User: The target is dynein light chain tctex-type from Anaeramoeba flamelloides: MSEERFPFMDKVEEIKEIIKECSNEILQKKKYQHAMVNRWTTVIIDKILAELNQKKYKFKYVVTSMIIQKGNTGMHSSTSCYWDNSLDGNCSYRWENENMYCITSVYGLAY

The starting antibody Fv, with its heavy (HC) and light (LC) chains each numbered sequentially: VH: EVKLEESGGGLVQPGGSMKLSCAASGFAIGLFITDWVRQSPEKGLEWVAEILLNGGAIAIHYAESVKGRFTVSRDDSKSSVYLQMNSLRAEDTGIYYCSGLANRYWGQGTLVTVSA VL: QVVLTQSPGIMSASPGEKVTITCSASSSVGFIYWFQQKPGTSPKLWIYSTSKLASGVPARFRGSGSGTSYSLTISRMEAEDAATYYCQQLMTEPKTFGGGTKLEIK

Predicted starting complex, target first:
Amino acid sequence: MSEERFPFMDKVEEIKEIIKECSNEILQKKKYQHAMVNRWTTVIIDKILAELNQKKYKFKYVVTSMIIQKGNTGMHSSTSCYWDNSLDGNCSYRWENENMYCITSVYGLAY
Amino acid sequence: EVKLEESGGGLVQPGGSMKLSCAASGFAIGLFITDWVRQSPEKGLEWVAEILLNGGAIAIHYAESVKGRFTVSRDDSKSSVYLQMNSLRAEDTGIYYCSGLANRYWGQGTLVTVSA
Amino acid sequence: QVVLTQSPGIMSASPGEKVTITCSASSSVGFIYWFQQKPGTSPKLWIYSTSKLASGVPARFRGSGSGTSYSLTISRMEAEDAATYYCQQLMTEPKTFGGGTKLEIK
Repeated sequence: MSEERFPFMDKVEEIKEIIKECSNEILQKKKYQHAMVNRWTTVIIDKILAELNQKKYKFKYVVTSMIIQKGNTGMHSSTSCYWDNSLDGNCSYRWENENMYCITSVYGLAY
Repeated sequence: EVKLEESGGGLVQPGGSMKLSCAASGFAIGLFITDWVRQSPEKGLEWVAEILLNGGAIAIHYAESVKGRFTVSRDDSKSSVYLQMNSLRAEDTGIYYCSGLANRYWGQGTLVTVSA
Repeated sequence: QVVLTQSPGIMSASPGEKVTITCSASSSVGFIYWFQQKPGTSPKLWIYSTSKLASGVPARFRGSGSGTSYSLTISRMEAEDAATYYCQQLMTEPKTFGGGTKLEIK
């Protein structure tokens, strides 16, 4: 049983794989459908949180997920966090298929 | 730990109504999808309905076999999800489970028997 | 909707035997979940994302497959593995379950 705190950044590669796999499970071979993307992002987030809960790491999590239909549009998003830089962190993964992007971020705050 | 507990099942006549409850502890209901799944010897496991919350918006989806007869609702102050079942038929008989966190957690189930 | 056909419907195995249960989908589903259920209890998530074991599941269990063909394998049957196993797809709405495979110990 691990009771030690560790930096979130130690788990970034593992968490990116979780994001990638959950995104693939829900979105592969699908096209953007405005009526469905709310459900898809919610399911992706729920699956990611379920995997992280199974790990029993000592973080509070925030997970965001955004689906963007591919096209000729620009988008910019920025994030700032006021937290403990030695332990807290985040990672993001840009999943895509032929028709859309899915950008998912996981933030972990140690406790 | 995450725990789900169903209640409200029992015996009811065809055409009757019944309300099932699913109480959650260990997490807030509003942070994930909650499913109702039923089980009978004839049909096995059958998804019935889901309720999800994303960004303050609630979405609910139903299986075609229950659409128009069943209604899902939630009460965040009680960390509970409900399944209101109306116009019950013999084929609605079964054990009803609530399930959450990507079907990681299931309640113990509550038996609904629809019989004359 | 996607129909999942499990085979066999029922089987017996002696302790130590290798067991294979199959799940065939009417169209490609990308991944499968497996649930274990013992009499009088609720289903338990057993294998997720085709091949990942849920917490507490013995290493003798293995999931595999792709497309329309998936399997759950037990390398060495134990008495405690006697249960009904269900596959589930949630790729295509609505999510659906297989009819189950009842595994008995000899």

Advisor: All structures and binding effects here are predicted from computer models, not measured.

User: Is binding lost with HC L52R, LC Y33K and LC L53F?

Advisor: Yes, predicted binding falls sharply. HC L52 lay against target R39 and T42, LC Y33 hydrogen-bonded to target K47, and LC L53 had no stable contact. Placing positive charges near R39 and K47 may cause repulsion, but the variant has no reliable pose to confirm that.

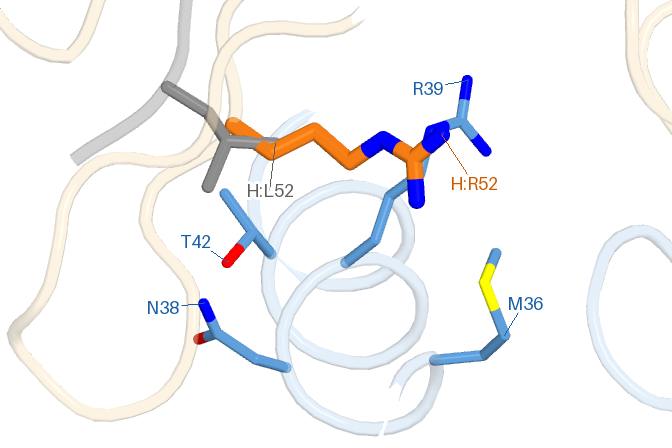
HC L52R overlaid on the earlier pose near target M36, N38, R39 and T42, with old side chains gray, new ones orange and target residues blue. Throughout, dashed lines are the polar contacts of just the one model drawn; a bond that most other predictions lack is treated as absent in the text.

User: HC N54E: good idea or bad idea for binding?

Advisor: Neither, really. Predicted binding holds steady. Asparagine's hydrogen bonds to target N38 and T42 give way to simple contact with N38. New backbone hydrogen bonds nearby may compensate. The starting design remains the template.

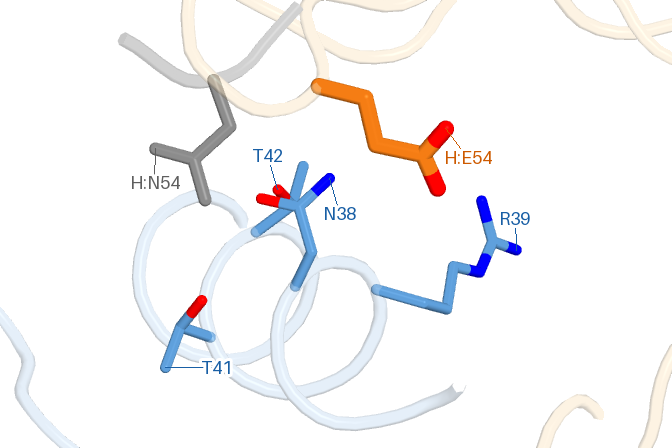
HC N54E with target N38, R39, T41 and T42.

User: Real talk, is LC G30T bad news for binding?

Advisor: No, good news: predicted binding rises. Glycine only grazed target Q28, whereas threonine hydrogen-bonds to the backbone of target E25, and LC F31 now reaches target I26. A small polar side chain seems to suit this spot. This becomes the template.

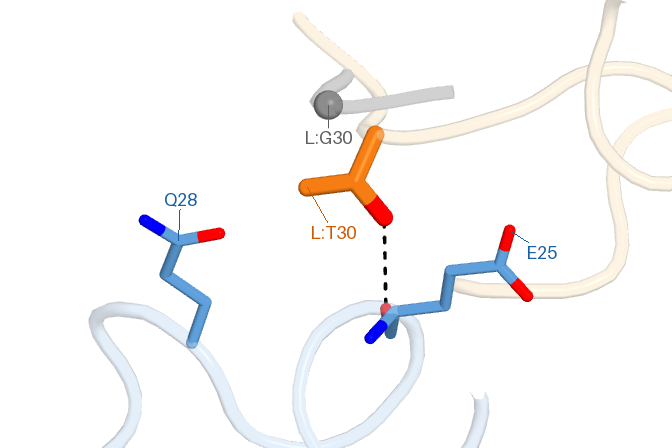
LC G30T with target E25 and Q28.

User: Would I regret ordering HC R104S, LC Y48V and LC K52R, binding-wise?

Advisor: Not really; predicted binding is about unchanged. The smaller HC S104 and LC V48 lose hydrogen bonds to target Q54 and most of their packing, while LC R52 keeps the salt bridges to target E21 and E51. The Q54 bonds look dispensable. The template stays.

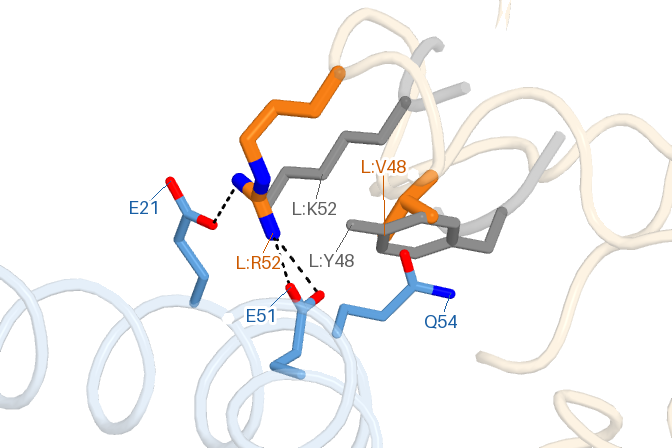
LC K52R and Y48V with target E21, E51 and Q54.

User: Is binding lost with HC R104Y?

Advisor: No, the prediction is a gain. Arginine touched target A50 and hydrogen-bonded to target Q54; tyrosine packs against both. A broad ring probably covers this stretch of helix better. The mutation joins the template.

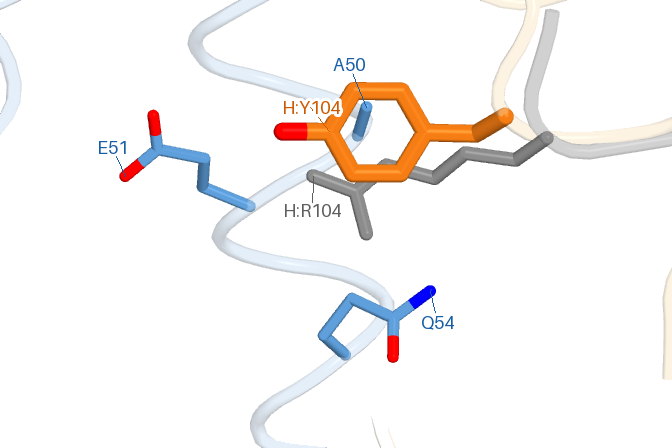
HC R104Y with target A50, E51 and Q54.

User: LC E93F: good idea or bad idea?

Advisor: Bad idea; predicted binding drops. Glutamate formed a salt bridge with target R39 and touched target M36. Phenylalanine still meets R39 but cannot pair with its charge, the likely cost. The template keeps glutamate.

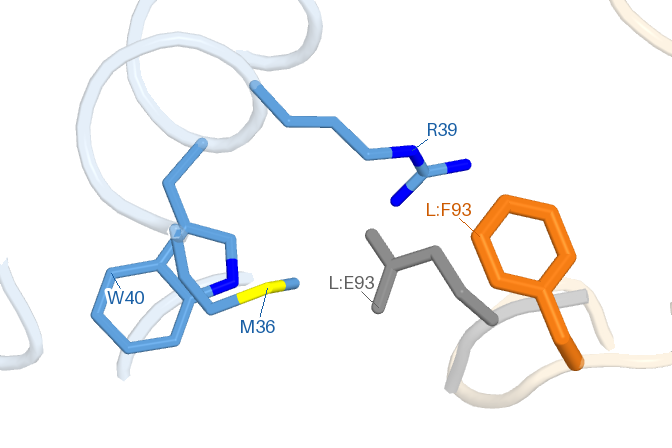
LC E93F with target M36, R39 and W40.

User: Are HC Y105F, LC F31H and LC S55H bad news for binding?

Advisor: No, the predicted news is neutral. HC F105 lacks the hydroxyl that bonded to target N53, and LC H31 keeps target E25 but loses I26. LC H55, where serine hardly reached the target, gains a backbone hydrogen bond to Q54 and contact with K56. These may cancel out. None is carried forward.

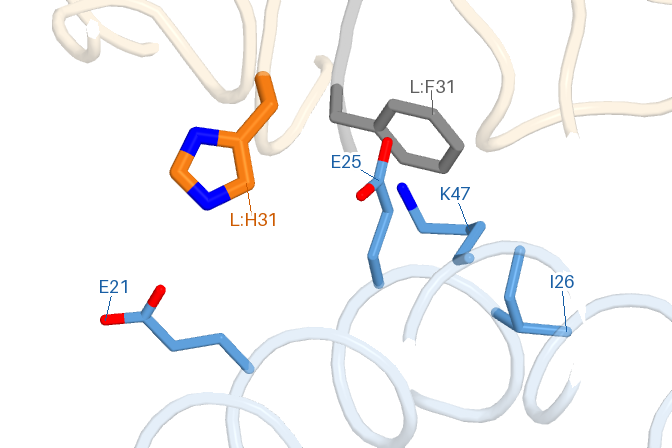
LC F31H with target E21, E25, I26 and K47.

User: Would I regret ordering HC F32Q, LC F31W and LC L90P?

Advisor: Probably; predicted binding gets much worse. HC Q32 moves closer to target D46, but LC W31 loses target I26, and LC P90 gives up leucine's faint contacts with target I26 and V43. The hydrogen bonds from LC T30 and M91 also vanish. Proline may distort its loop, though it isn't tested alone. The template stands.

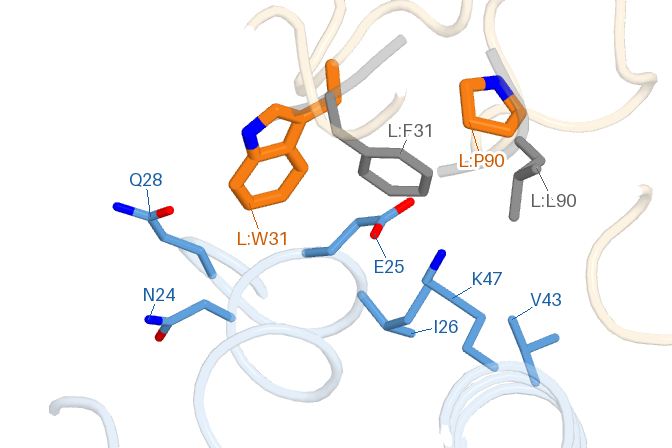
LC F31W and L90P with target N24, E25, I26, Q28, V43 and K47.

User: Is binding lost with HC I33L, HC N54S and LC F31Y?

Advisor: No, it's predicted to improve. LC Y31 trades target I26 for E21 while keeping E25, and LC Y33 gains a hydrogen bond to E25. Yet HC L33 loosens on target T42, V43 and D46, and HC S54 on N38, so the contacts don't clearly explain the gain. All three enter the template.

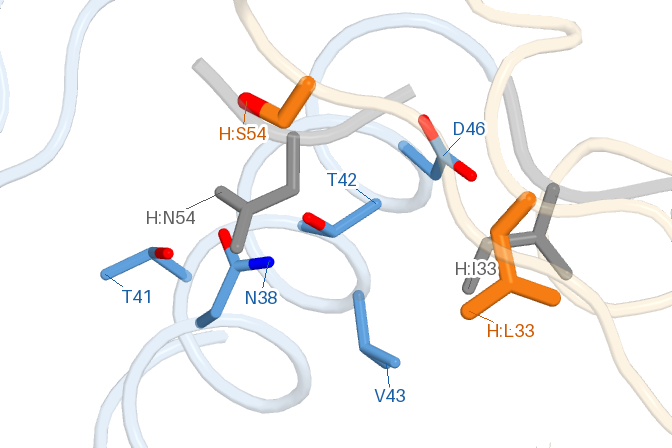
HC I33L and N54S with target N38, T41, T42, V43 and D46.

User: HC L101V, LC Y31F and LC Y33F: good idea or bad idea?

Advisor: Bad idea; predicted binding drops steeply. HC V101 still touches target D46, and LC F31 shifts from target E21 to N24. LC F33 stays against target E25 but loses the hydrogen bonds to E25 and K47. That missing hydroxyl is my main suspect, since phenylalanine at LC 31 served in earlier templates. Nothing is kept.

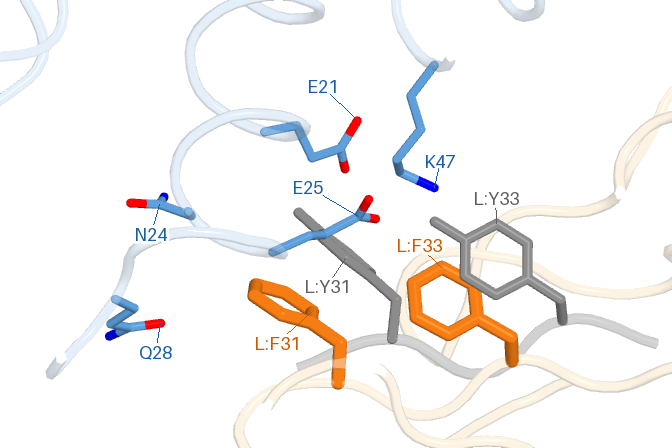
LC Y31F and Y33F with target E21, N24, E25, Q28 and K47.

User: Real talk, are HC L33M, HC L52F and LC K52R bad news?

Advisor: No, predicted binding stays about level. HC M33 sits more snugly on target T42 and V43 and makes a backbone hydrogen bond to D46. HC F52 covers target N38, R39 and T42, as leucine did. LC R52 keeps its salt bridge to target E21 but loses E51 and nears the positive K55, perhaps offsetting any gain. The template is unchanged.

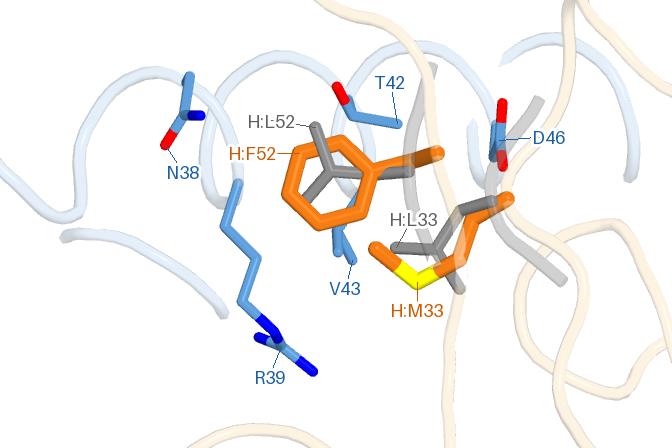
HC L33M and L52F with target N38, R39, T42, V43 and D46.

User: Would I regret ordering HC L52F, HC L101Y and LC M91Y?

Advisor: No, they improve predicted binding. HC F52 keeps leucine's contacts, and HC Y101 extends from target D46 to L49 and A50. LC Y91 retains methionine's backbone hydrogen bond to target K30, trades K29 contact for packing on I26 and K30, and bonds to the Q28 backbone. The larger rings plausibly fill spare room. This is the new template.

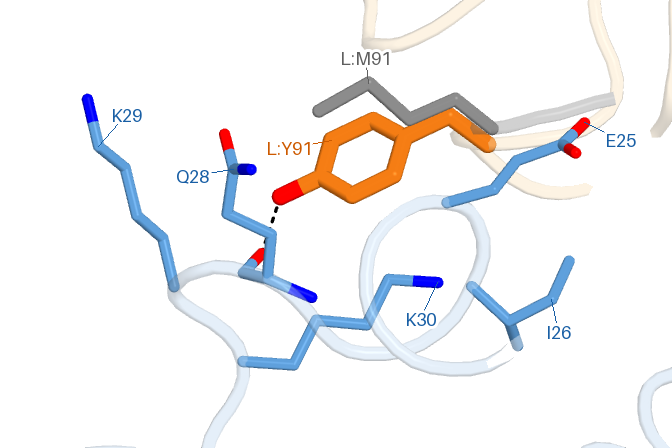
LC M91Y with target E25, I26, Q28, K29 and K30.

User: Is binding lost with HC Y101W, LC T30Y and LC Y48W?

Advisor: Yes, predicted binding declines heavily. HC W101 additionally reaches target N53, and LC W48 adds target E25 and a hydrogen bond to E51. But LC Y30 loses threonine's bond to the E25 backbone, and LC E93 loses target K30 and W40. The extra bulk may push the LC loops out of place. The template stays.

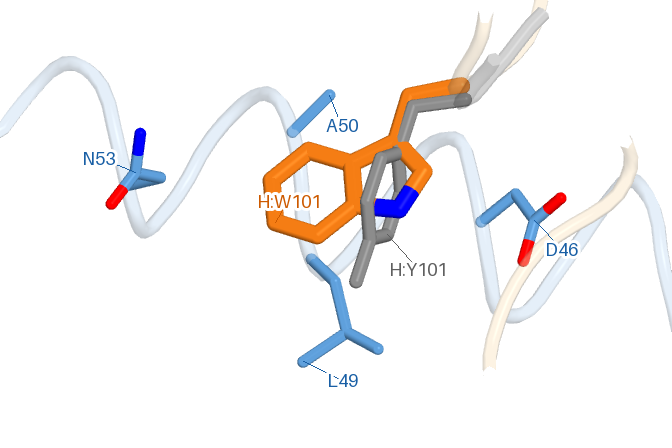
HC Y101W with target D46, L49, A50 and N53.

User: HC Y101L: good idea or bad idea?

Advisor: Neither; predicted binding hardly moves. Leucine keeps target D46 and gives up L49 and A50, while HC F32 steps in against D46 and L49. So this tyrosine probably wasn't essential to the earlier gain, though it stays in the template.

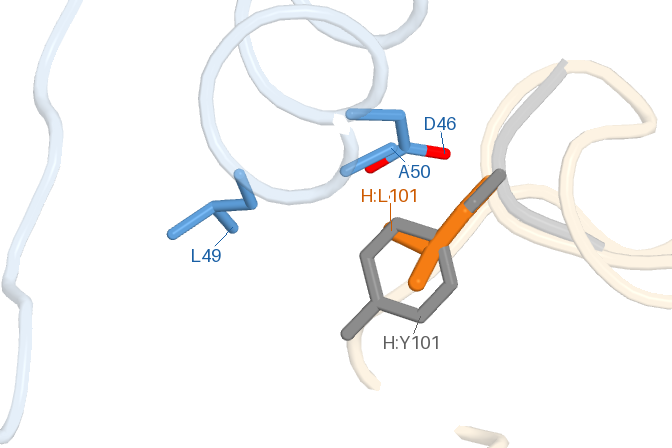
HC Y101L with target D46, L49 and A50.

User: Are HC F32Y, HC F52E and LC Y33K bad news for binding?

Advisor: Yes, predicted binding suffers greatly. HC F32 only brushed target D46, but HC F52 covered target N38, R39 and T42, and LC Y33 bonded to target E25 and K47. Replacing those two rings with charges may be responsible, though the pose is too uncertain to tell. The template holds.

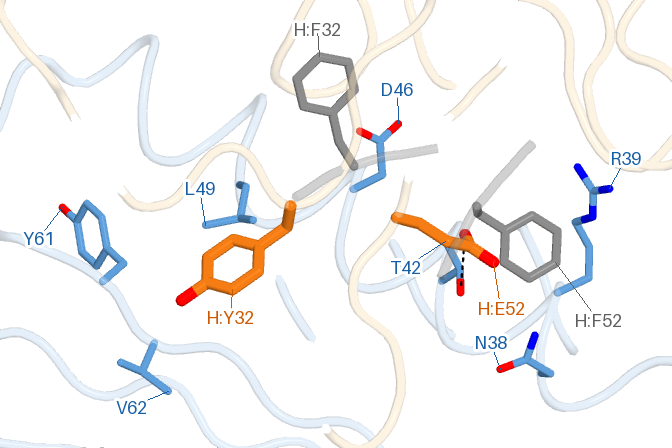
HC F52E and F32Y with target N38, R39, T42, D46, L49, Y61 and V62.

User: Would I regret ordering HC F52S, HC Y101K and LC Y33Q?

Advisor: Probably; predicted binding gets worse. HC S52 scarcely reaches target T42, HC K101 keeps only target A50, and LC Q33 loses the hydrogen bonds to target E25 and K47. Lost packing and bonding could both contribute. These are left out.

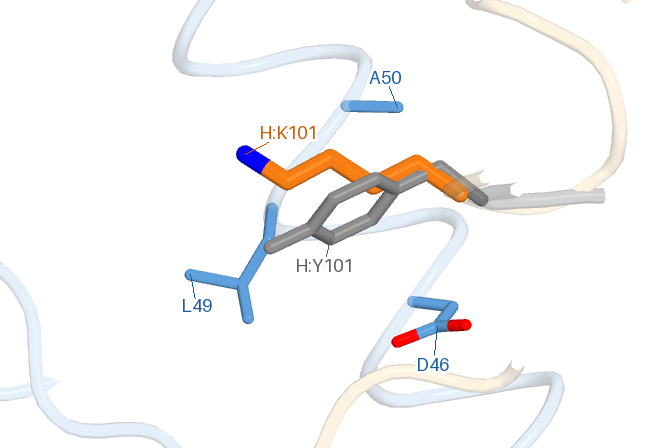
HC Y101K with target D46, L49 and A50.

User: Which design is best overall?

Advisor: The template carrying HC I33L, L52F, N54S, L101Y and R104Y with LC G30T, F31Y and M91Y. It has a confidently modelled interface and far better predicted binding than the start.

Its sequence: VH: EVKLEESGGGLVQPGGSMKLSCAASGFAIGLFLTDWVRQSPEKGLEWVAEIFLSGGAIAIHYAESVKGRFTVSRDDSKSSVYLQMNSLRAEDTGIYYCSGYANYYWGQGTLVTVSA VL: QVVLTQSPGIMSASPGEKVTITCSASSSVTYIYWFQQKPGTSPKLWIYSTSKLASGVPARFRGSGSGTSYSLTISRMEAEDAATYYCQQLYTEPKTFGGGTKLEIK

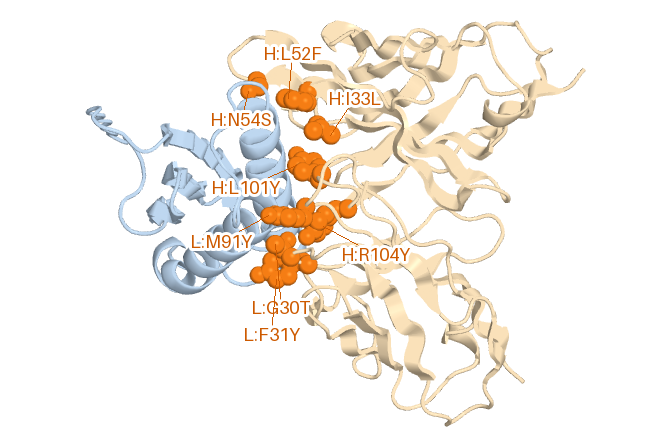
The final complex, with the target pale blue, the binder pale orange and side chains that differ from the start as orange spheres.

User: What does this target want from a binder?

Advisor: The predictions favor small, polar threonine at LC 30 for the target's E25 backbone, tyrosine at HC 104 over target A50 and Q54, and glutamate at LC 93 facing target R39. Single mutations support each. HC E50 and LC K52 add salt bridges to target R39 and E21.

Combined mutations suggest tyrosine at LC 33 between target E25 and K47, tyrosine at LC 91 against target I26 and K30, and leucine or phenylalanine at HC 52 over target R39 and T42. Every replacement of LC Y33 came with weaker predicted binding, though always alongside other mutations. HC 54 is more forgiving, and HC 101 accepts leucine or tyrosine.

The predictions argue against removing the LC 93 charge and, less certainly, against charged or small polar residues at HC 52, proline at LC 90, and adding bulk at LC 30, LC 48 and HC 101 together.